A leucine on one of the target's helices sits amid the binding site, with hydrophobic neighbours nearby and charged side chains around the rim. The target is a P27 family phage terminase small subunit from Burkholderiales, possibly just one domain of it, and the binder is a nanobody.

Target sequence: MKKSDPRPPAHLSAAAKKLWAKLLDDYALDDAAGQLLLQSACEAYDRLQEARRVLDKEGAVVKDRWGQAKPHPAAGIERDARSQMHSALRLMKLAPGDLGGD

Starting nanobody: QVQLQESGGGLVQAGGSLRLSCAASGRTDSINTMAWFRQTPGKEREFVAAINRDGDYTLYADSVKGRLTISRGNAKNTVSLQMNVLKPDDTAVYYCAALVRRRKRYNSYWGQGTQVTVSS

Here is the predicted structure of the unmutated complex.
């Protein structure tokens, strides 16, 4: 991160703080609304990583009390977090696409 | 160059519903994303929901997911925030914002805010 860039929110993981710095620079986000969208993307990134760690440890399929296979609850969290990150990037990246329409 | 006008705020009991609206005017063809934020006294402004121009990408804060819905309105460059199952924690001033990219910079424009009060 350069000179006067806003600091990443303190609650983000170390990895999410690196993502914050990269995306802040890539999209030249110098306004509060853009930076709040970036914060939401980074928070989703942390949820994604946590869900992935849980799935790596416990597997994507678990059994109920009757022995029947069901998806692990973290699988839904992973899909949702991945979708939220994608949406946040699209909401920010649509501005770069509009440069060509100018 | 972009003006935003919110409406629909008010007082509602917990469990109730409100619908906020925001209309953009001025140079609206340059708006890429519209969003809602909220702020309570003594706290930082927080993200609530956002939607792109075409309406096919939305984003929600975890605290409101499943209860609040952002949508494009029927009128050009309007957005709505449907707020269901409201909780006292939803009490805040709600701000509409428009994100505009011109050349290589983002600019954001803000409405003046509308008060939502949820009584317990």
């Amino acid at each position: 991160m350069k000179k006067s860039d806003p600091r990443p929110p303190a609650h983000l993981s170390a990895a999410a703080k690196k993502l914050w710095a990269k995306l802040l620079d890539d999209y030249a986000l110098d306004d509060a609304a853009g930076q709040l969208l970036l914060q939401s993307a980074c928070e989703a990134y942390d949820r994604l990583q946590e869900a992935r760690r849980v799935l790596d440890k416990e597997g994507a399929v678990v059994k109920d009390r009757w022995g029947q296979a069901k998806p692990h609850p973290a699988a839904g969290i992973e899909r949702d977090a991945r979708s939220q990150m994608h949406s946040a990037l699209r909401l920010m990246k649509l501005a770069p696409g509009d440069l060509g329409g100018d | 160059q972009v003006q935003l006008q919110e409406s629909g705020g008010g007082l509602v009991q917990a469990g109730g519903s409100l619908r906020l609206s925001c209309a953009a005017s001025g140079r609206t063809d340059s708006i890429n994303t519209m969003a809602w934020f909220r702020q309570t006294p003594g706290k930082e402004r927080e993200f609530v929901a956002a939607i792109n121009r075409d309406g096919d990408y939305t984003l929600y804060a975890d605290s409101v997911k499943g209860r609040l819905t952002i949508s494009r309105g029927n009128a050009k460059n309007t957005v709505s925030l449907q707020m269901n199952v409201l909780k006292p924690d939803d009490t805040a001033v709600y701000y509409c914002a428009a994100l505009v990219r011109r050349r290589k910079r983002y600019n954001s424009y803000w409405g003046q805010g509308t008060q939502v009060t949820v009584s317990s």

Numbering runs sequentially along each chain and follows no antibody scheme. All structures and binding outcomes here are computed, not measured. The central leucine is the target's Leu91, and every replacement is made in the nanobody.

## Trial 1: Y57M and R103M

Tyr57 in CDR2 lies against the target's His86, Ser87 and Arg90, while Arg103 in CDR3 only grazes the target's Asp102. Is this pair of replacements predicted to harm or help the complex?

Result: Neither; it is roughly neutral, and the starting design stays. Met57 rests on the target's Arg90 and Leu91, and Met103 makes no lasting contact. The nanobody gains hydrogen bonds to the target's Gln84 but loses one to Ser87, so the changes may cancel.

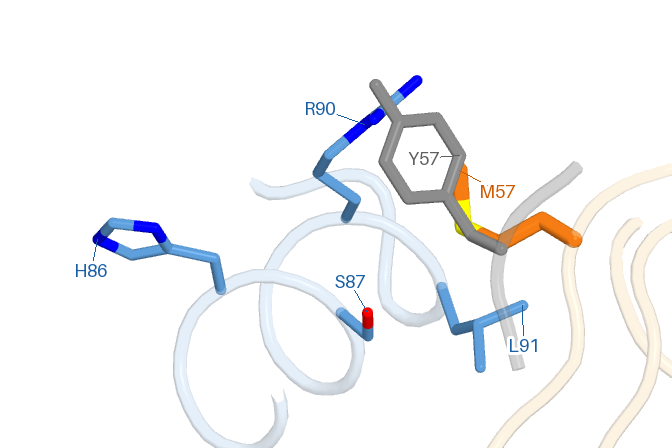
Y57M beside the target's His86, Ser87, Arg90 and Leu91, with the old side chain gray, the new one orange and target residues blue. These views use one predicted model apiece and draw its polar contacts as dashes; the text counts only contacts that most of the models share.

## Trial 2: N32D and R101T

Asn32 in CDR1 and Arg101 in CDR3 both touch the target's Ala95. What is the expected binding outcome of replacing them?

Result: Probably unchanged binding, so neither replacement is kept. Both new side chains meet the target's Lys93, and Asp32 forms a salt bridge with it. The Thr58 backbone loses its hydrogen bond to the target's Ser87, which may offset that gain.

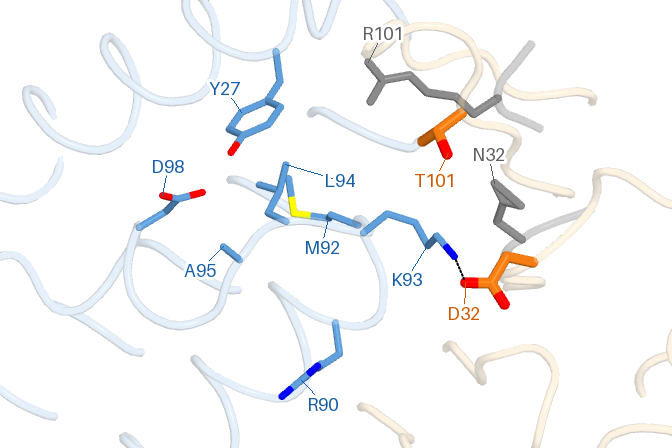
R101T and N32D near the target's Met92, Lys93 and Ala95.

## Trial 3: N32D and D56E

Asn32 again starts against the target's Ala95, and Asp56 in CDR2 has no stable contact. Do these replacements weaken or strengthen predicted binding?

Result: They strengthen it, and both enter the best design so far. Asp32 pairs with the target's Lys93, Tyr57 reaches the target's Leu91, and Glu56 stays clear of the interface. The complementary charge is a plausible benefit, but trial 2 has the same salt bridge and the same lost Ser87 bond without improving, so neither replacement earns sole credit.

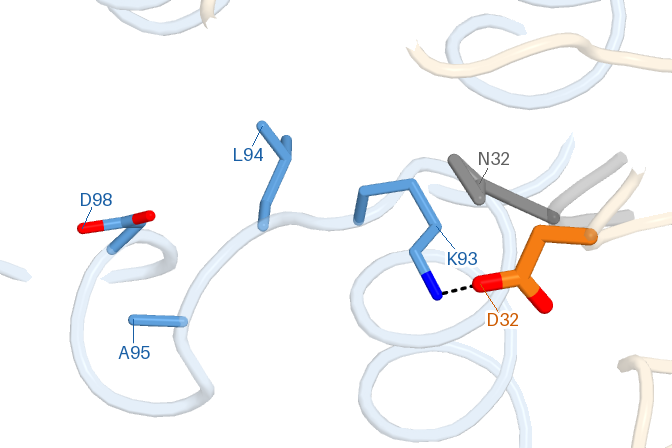
N32D beside the target's Lys93, Leu94, Ala95 and Asp98.

## Trial 4: T58L and R105L

Thr58 in CDR2 now just brushes the target's Ser87 and Leu91, and Arg105 in CDR3 forms a salt bridge with the target's Asp30. Are two leucines here harmful or helpful in the prediction?

Result: Roughly neutral, and they are not kept. Leu58 is as peripheral as the threonine. Leu105 gives up the salt bridge, while the Ser108 backbone gains a hydrogen bond to the target's Asp31. The bridge to Asp30 appears dispensable.

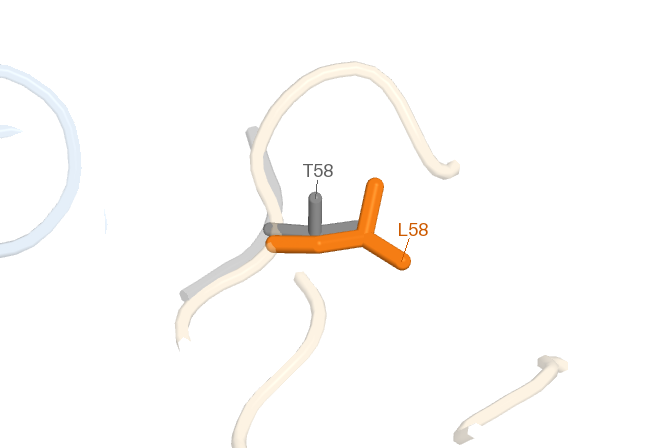
T58L, with no target residue close enough to be drawn.

## Trial 5: N52V and R105N

Asn52 in CDR2 lightly touches the target's Leu91, and Arg105 pairs with the target's Asp30. What is the expected effect on binding?

Result: Probably greatly diminished binding, and the pair is dropped. The nanobody cannot be placed with confidence, so no new contacts can be read. Because trial 4 tolerates losing the salt bridge, suspicion leans toward Val52, though Asn105 could also disturb its loop.

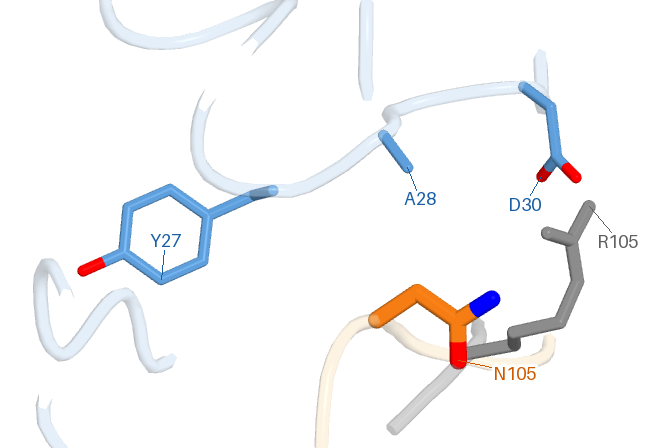
R105N near the target's Tyr27, Ala28 and Asp30.

## Trial 6: A50W and S108R

Ala50 in CDR2 sits against the target's Leu91, and Ser108 in CDR3 against the target's Asp31. Do these larger side chains weaken or strengthen modelled binding?

Result: They weaken it sharply and are set aside. No reliable binding arrangement emerges. Arginine might seem a good partner for aspartate, but either new side chain may be too large for a closely fitted spot.

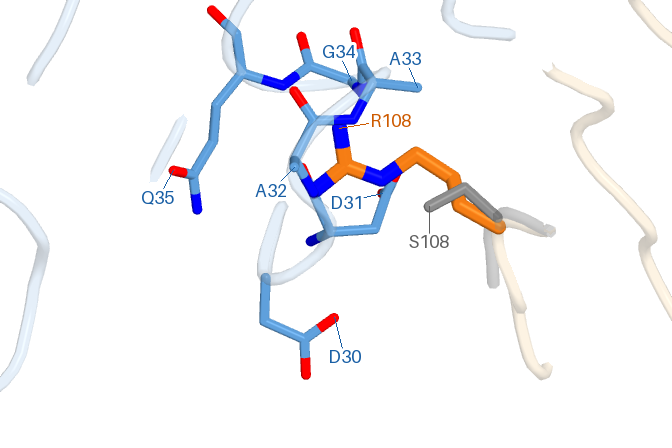
S108R, laid onto the earlier design's pose, near the target's Asp30, Asp31, Ala33 and Gly34.

## Trial 7: I51L and Y57Q

Ile51 in CDR2 is in marginal contact with the target's Leu91. Tyr57 covers the target's His86, Arg90 and Leu91 and hydrogen-bonds to Arg90. Is the pair predicted to be harmful or helpful?

Result: Harmful, so it is not carried forward. Leu51 remains marginal. Gln57 still touches the target's Arg90 and Leu91, but leaves His86 and hydrogen-bonds to Ser87 instead. A polar side chain may cover this helix less well than tyrosine or methionine, although Leu51 could share the blame.

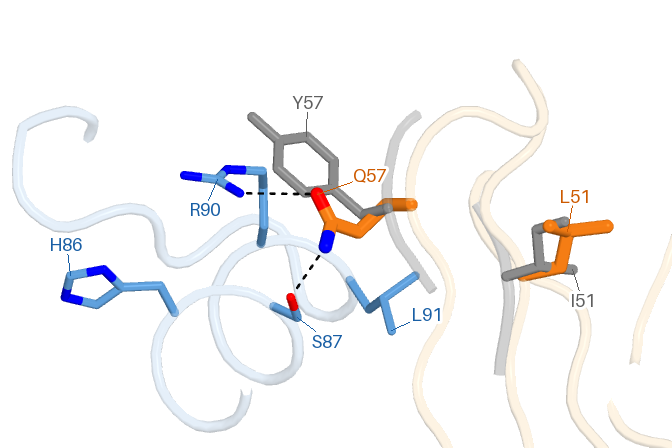
Y57Q and I51L beside the target's His86, Ser87, Arg90 and Leu91.

## Trial 8: T33M and A50I

Thr33 in CDR1 touches the target's Leu91 and hydrogen-bonds to its backbone, and Ala50 rests on the same leucine. What binding outcome is expected?

Result: Probably diminished binding, and both are discarded. Met33 reaches the target's Leu37 and Leu91 but has no hydroxyl for the hydrogen bond, and Ile50 makes only glancing contacts. The framework residues Phe37 and Phe47 lose their hold on the target's Ala33 and Leu37, suggesting that the added bulk shifts the fit.

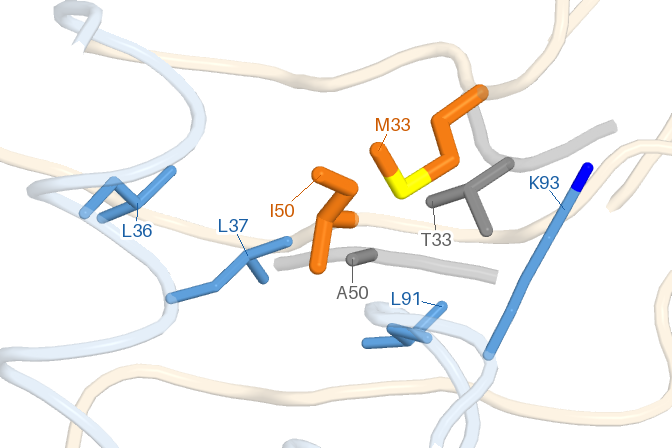
T33M and A50I near the target's Leu36, Leu37, Leu91 and Lys93.

## Trial 9: L59T and R101L

Leu59 in CDR2 nestles against the target's Gln84, Ala88 and Leu91, while Arg101 now skims the target's Lys93. Does this pair weaken or strengthen computed binding?

Result: It weakens it and is not kept. Thr59 retains the target's Ala88 and Leu91 but loses Gln84, and Leu101 meets the target's Leu99. Despite some contacts gained elsewhere, the smaller, more polar threonine may fill its place on the helix less well.

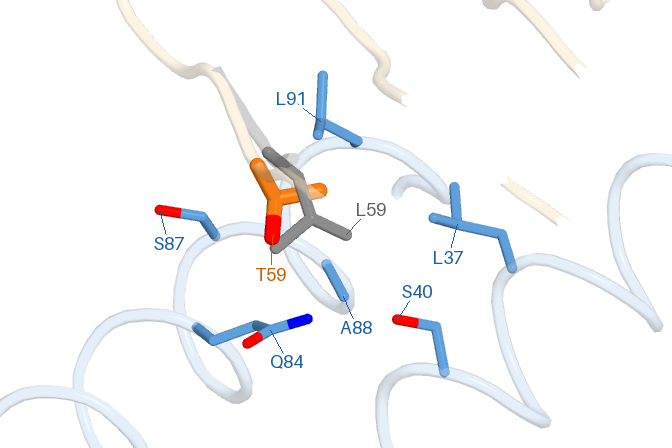
L59T among the target's Leu37, Gln84, Ala88 and Leu91.

## Trial 10: L59F and S108L

Leu59 contacts the target's Gln84, Ala88 and Leu91, and Ser108 the target's Asp31. Are bulkier hydrophobic residues predicted to harm or help?

Result: They are very harmful and are dropped, with the complex left uncertain. Phenylalanine may overfill the space at 59, and leucine would put a nonpolar group beside the target's aspartate. Either could be responsible.

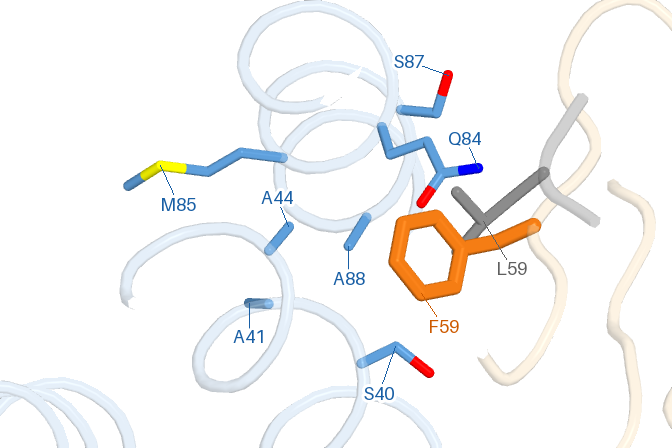
L59F near the target's Ser40, Gln84, Ser87 and Ala88.

## Trial 11: N52K and R105L

Asn52 sits at the edge of the target's Leu91, and Arg105 bridges to the target's Asp30. What is the expected binding outcome?

Result: Probably diminished binding, so the best design so far stands. Lys52 touches the target's Arg90 and Leu91 and hydrogen-bonds to the Arg90 backbone, but brings its positive charge close to Lys93. Leu105 hardly meets the target. Since R105L is tolerated in trial 4, Lys52 is the likelier cause, perhaps through repulsion or the loss of an asparagine that shapes the loop.

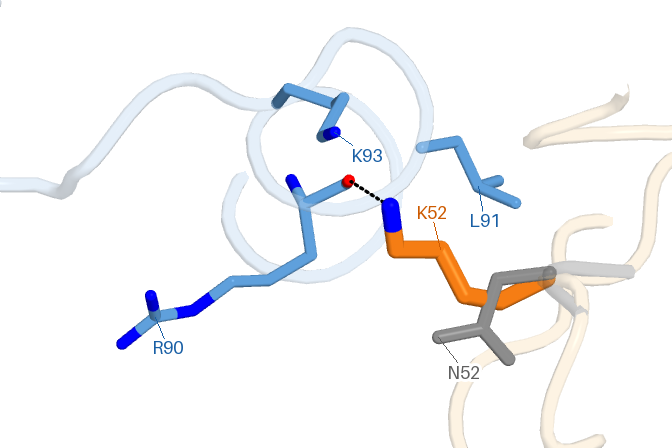
N52K beside the target's Arg90, Leu91 and Lys93.

## Trial 12: I51F and N52G

Ile51 and Asn52 each make only faint contact with the target's Leu91. Does replacing them weaken or strengthen predicted binding?

Result: It weakens it, and neither is kept. Phe51 and Gly52 remain at the fringe, while Ala50 loses contact with the target's Leu91 and a few contacts form elsewhere. These changes do not clearly explain the decline; an altered CDR2 shape is one possibility.

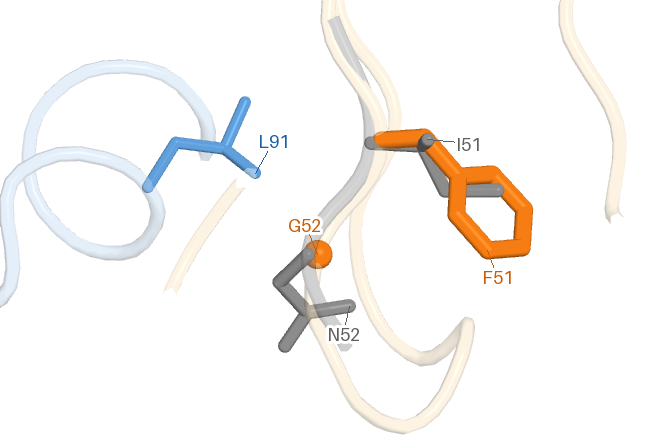
I51F and N52G near the target's Leu91.

## Trial 13: A50V and S108F

Ala50 lies on the target's Leu91, and Ser108 on the target's Asp31. Is this pair harmful or helpful to the modelled complex?

Result: Very harmful, and it is set aside with no dependable pose. The larger Ile50 still allows a pose in trial 8, which points toward Phe108. Every enlargement at 108 has gone this way, suggesting little room there, though each comes with a second replacement.

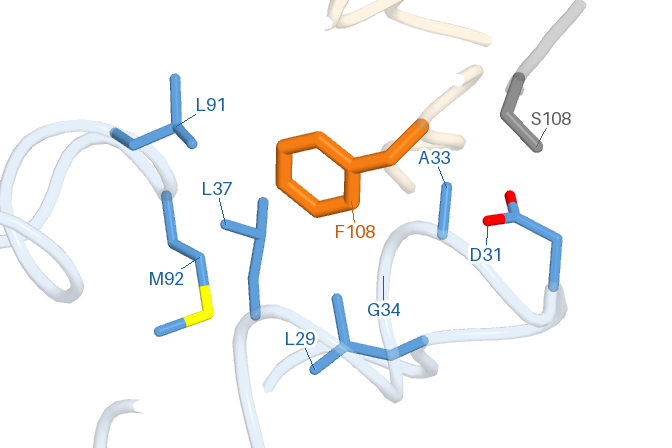
S108F near the target's Leu29, Asp31, Ala33 and Gly34.

## Trial 14: Y57A and L99Y

Tyr57 spans the target's His86, Arg90 and Leu91, and the nanobody's Leu99 in CDR3 touches the target's Ala33. What is expected for binding?

Result: Probably much diminished binding, and the pair is discarded. The nanobody's position becomes uncertain. Alanine removes a broad contact surface, while tyrosine may crowd the helix around the target's Ala33; the two effects cannot be separated.

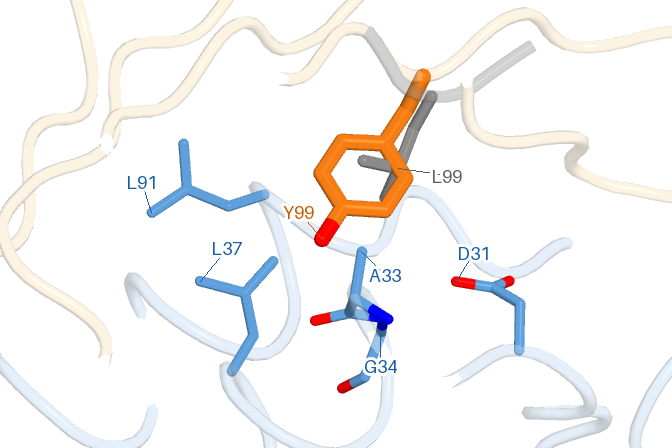
L99Y near the target's Asp31, Ala33, Gly34 and Leu37.

## Trial 15: D29S and R101I

Asp29 in CDR1 has no lasting target contact, and Arg101 grazes the target's Lys93. Do these replacements weaken or strengthen predicted binding?

Result: They strengthen it, and both join the best design so far. Ser29 stays off the interface, while Ile101 settles against the target's Met92 and Lys93. Lys104 and Tyr106 reach the target's Tyr27, and Thr58 regains its bond to Ser87, although Arg105 loses its salt bridge and Tyr57 leaves the target's Leu91. Isoleucine's particular fit may matter more than removing the charge, since the threonine and leucine variants bring no gain. A contribution from Ser29 remains possible.

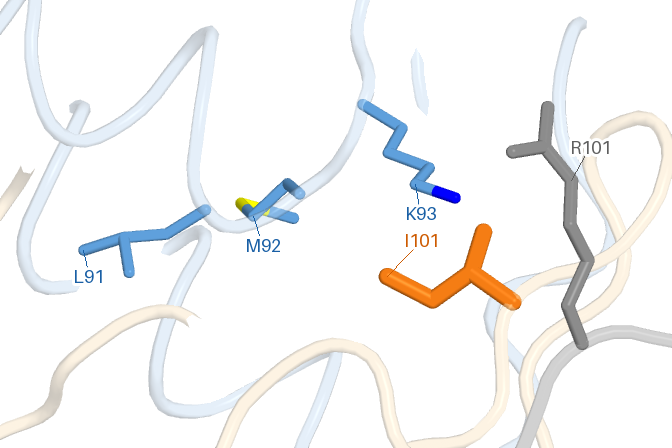
R101I beside the target's Leu91, Met92 and Lys93.

## Trial 16: L99I and V100I

In CDR3, Leu99 contacts the target's Ala33, and Val100 has no steady partner. Are two isoleucines predicted to be harmful or helpful?

Result: Neither, and they are not kept. Ile99 holds the target's Ala33 and adds Leu37, while Ile100 stays out of contact. Position 99 seems to accept a similarly sized aliphatic side chain without profiting from the extra contact.

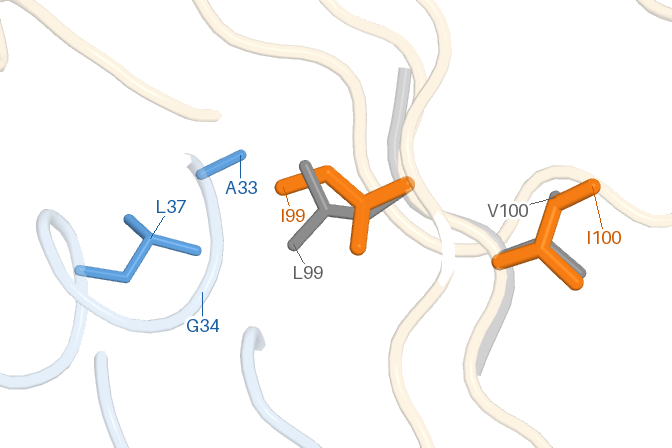
L99I and V100I near the target's Ala33, Gly34 and Leu37.

## What this target wants from a binder

The best design overall comes from trial 15 and carries D29S, N32D, D56E and R101I. It is predicted to bind far better than the start, with moderate confidence in its interface.

Final nanobody: QVQLQESGGGLVQAGGSLRLSCAASGRTSSIDTMAWFRQTPGKEREFVAAINRDGEYTLYADSVKGRLTISRGNAKNTVSLQMNVLKPDDTAVYYCAALVIRRKRYNSYWGQGTQVTVSS

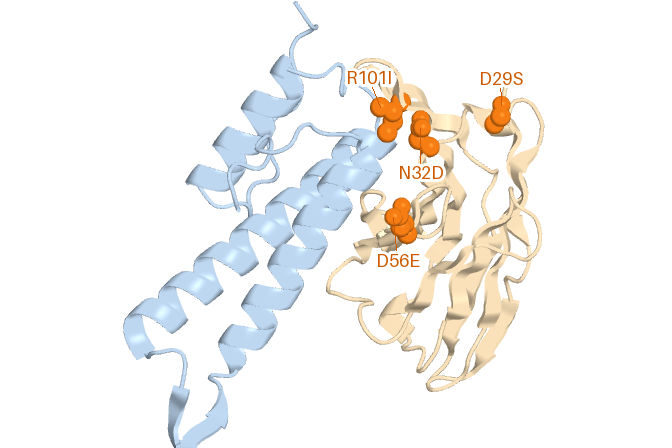
The whole final complex, with the target pale blue, the nanobody pale orange and the side chains that differ from the start as orange spheres.

The predictions favor a close fit around the target's Leu91: a hydrogen-bonding threonine at nanobody position 33, a small alanine at 50 and a leucine at 59. Position 57 suits tyrosine, or perhaps methionine, against the target's Arg90. The framework residues Phe37, Arg45, Phe47 and Trp110, together with an aliphatic residue at 99, cover the target's helix from Ala33 to Ser40, and Asp62 pairs with the target's Arg47.

Near the target's Met92 and Lys93, the predictions favor aspartate at 32 and isoleucine at 101. Tyr106 anchors CDR3 against the target's Tyr27, Leu29, Asp31 and Met92, while a small, polar Ser108 hydrogen-bonds to the target's Asp31. The salt bridge from position 105 looks optional.

The predictions disfavor bulk at 33, 50 and 108, aromatic rings at 59 and 99, and shrinking 57 or 59. They also argue for leaving Ile51 and Asn52 alone, and especially for avoiding a new positive charge beside the target's Lys93. Because all replacements come in pairs, these preferences for single positions remain inferences.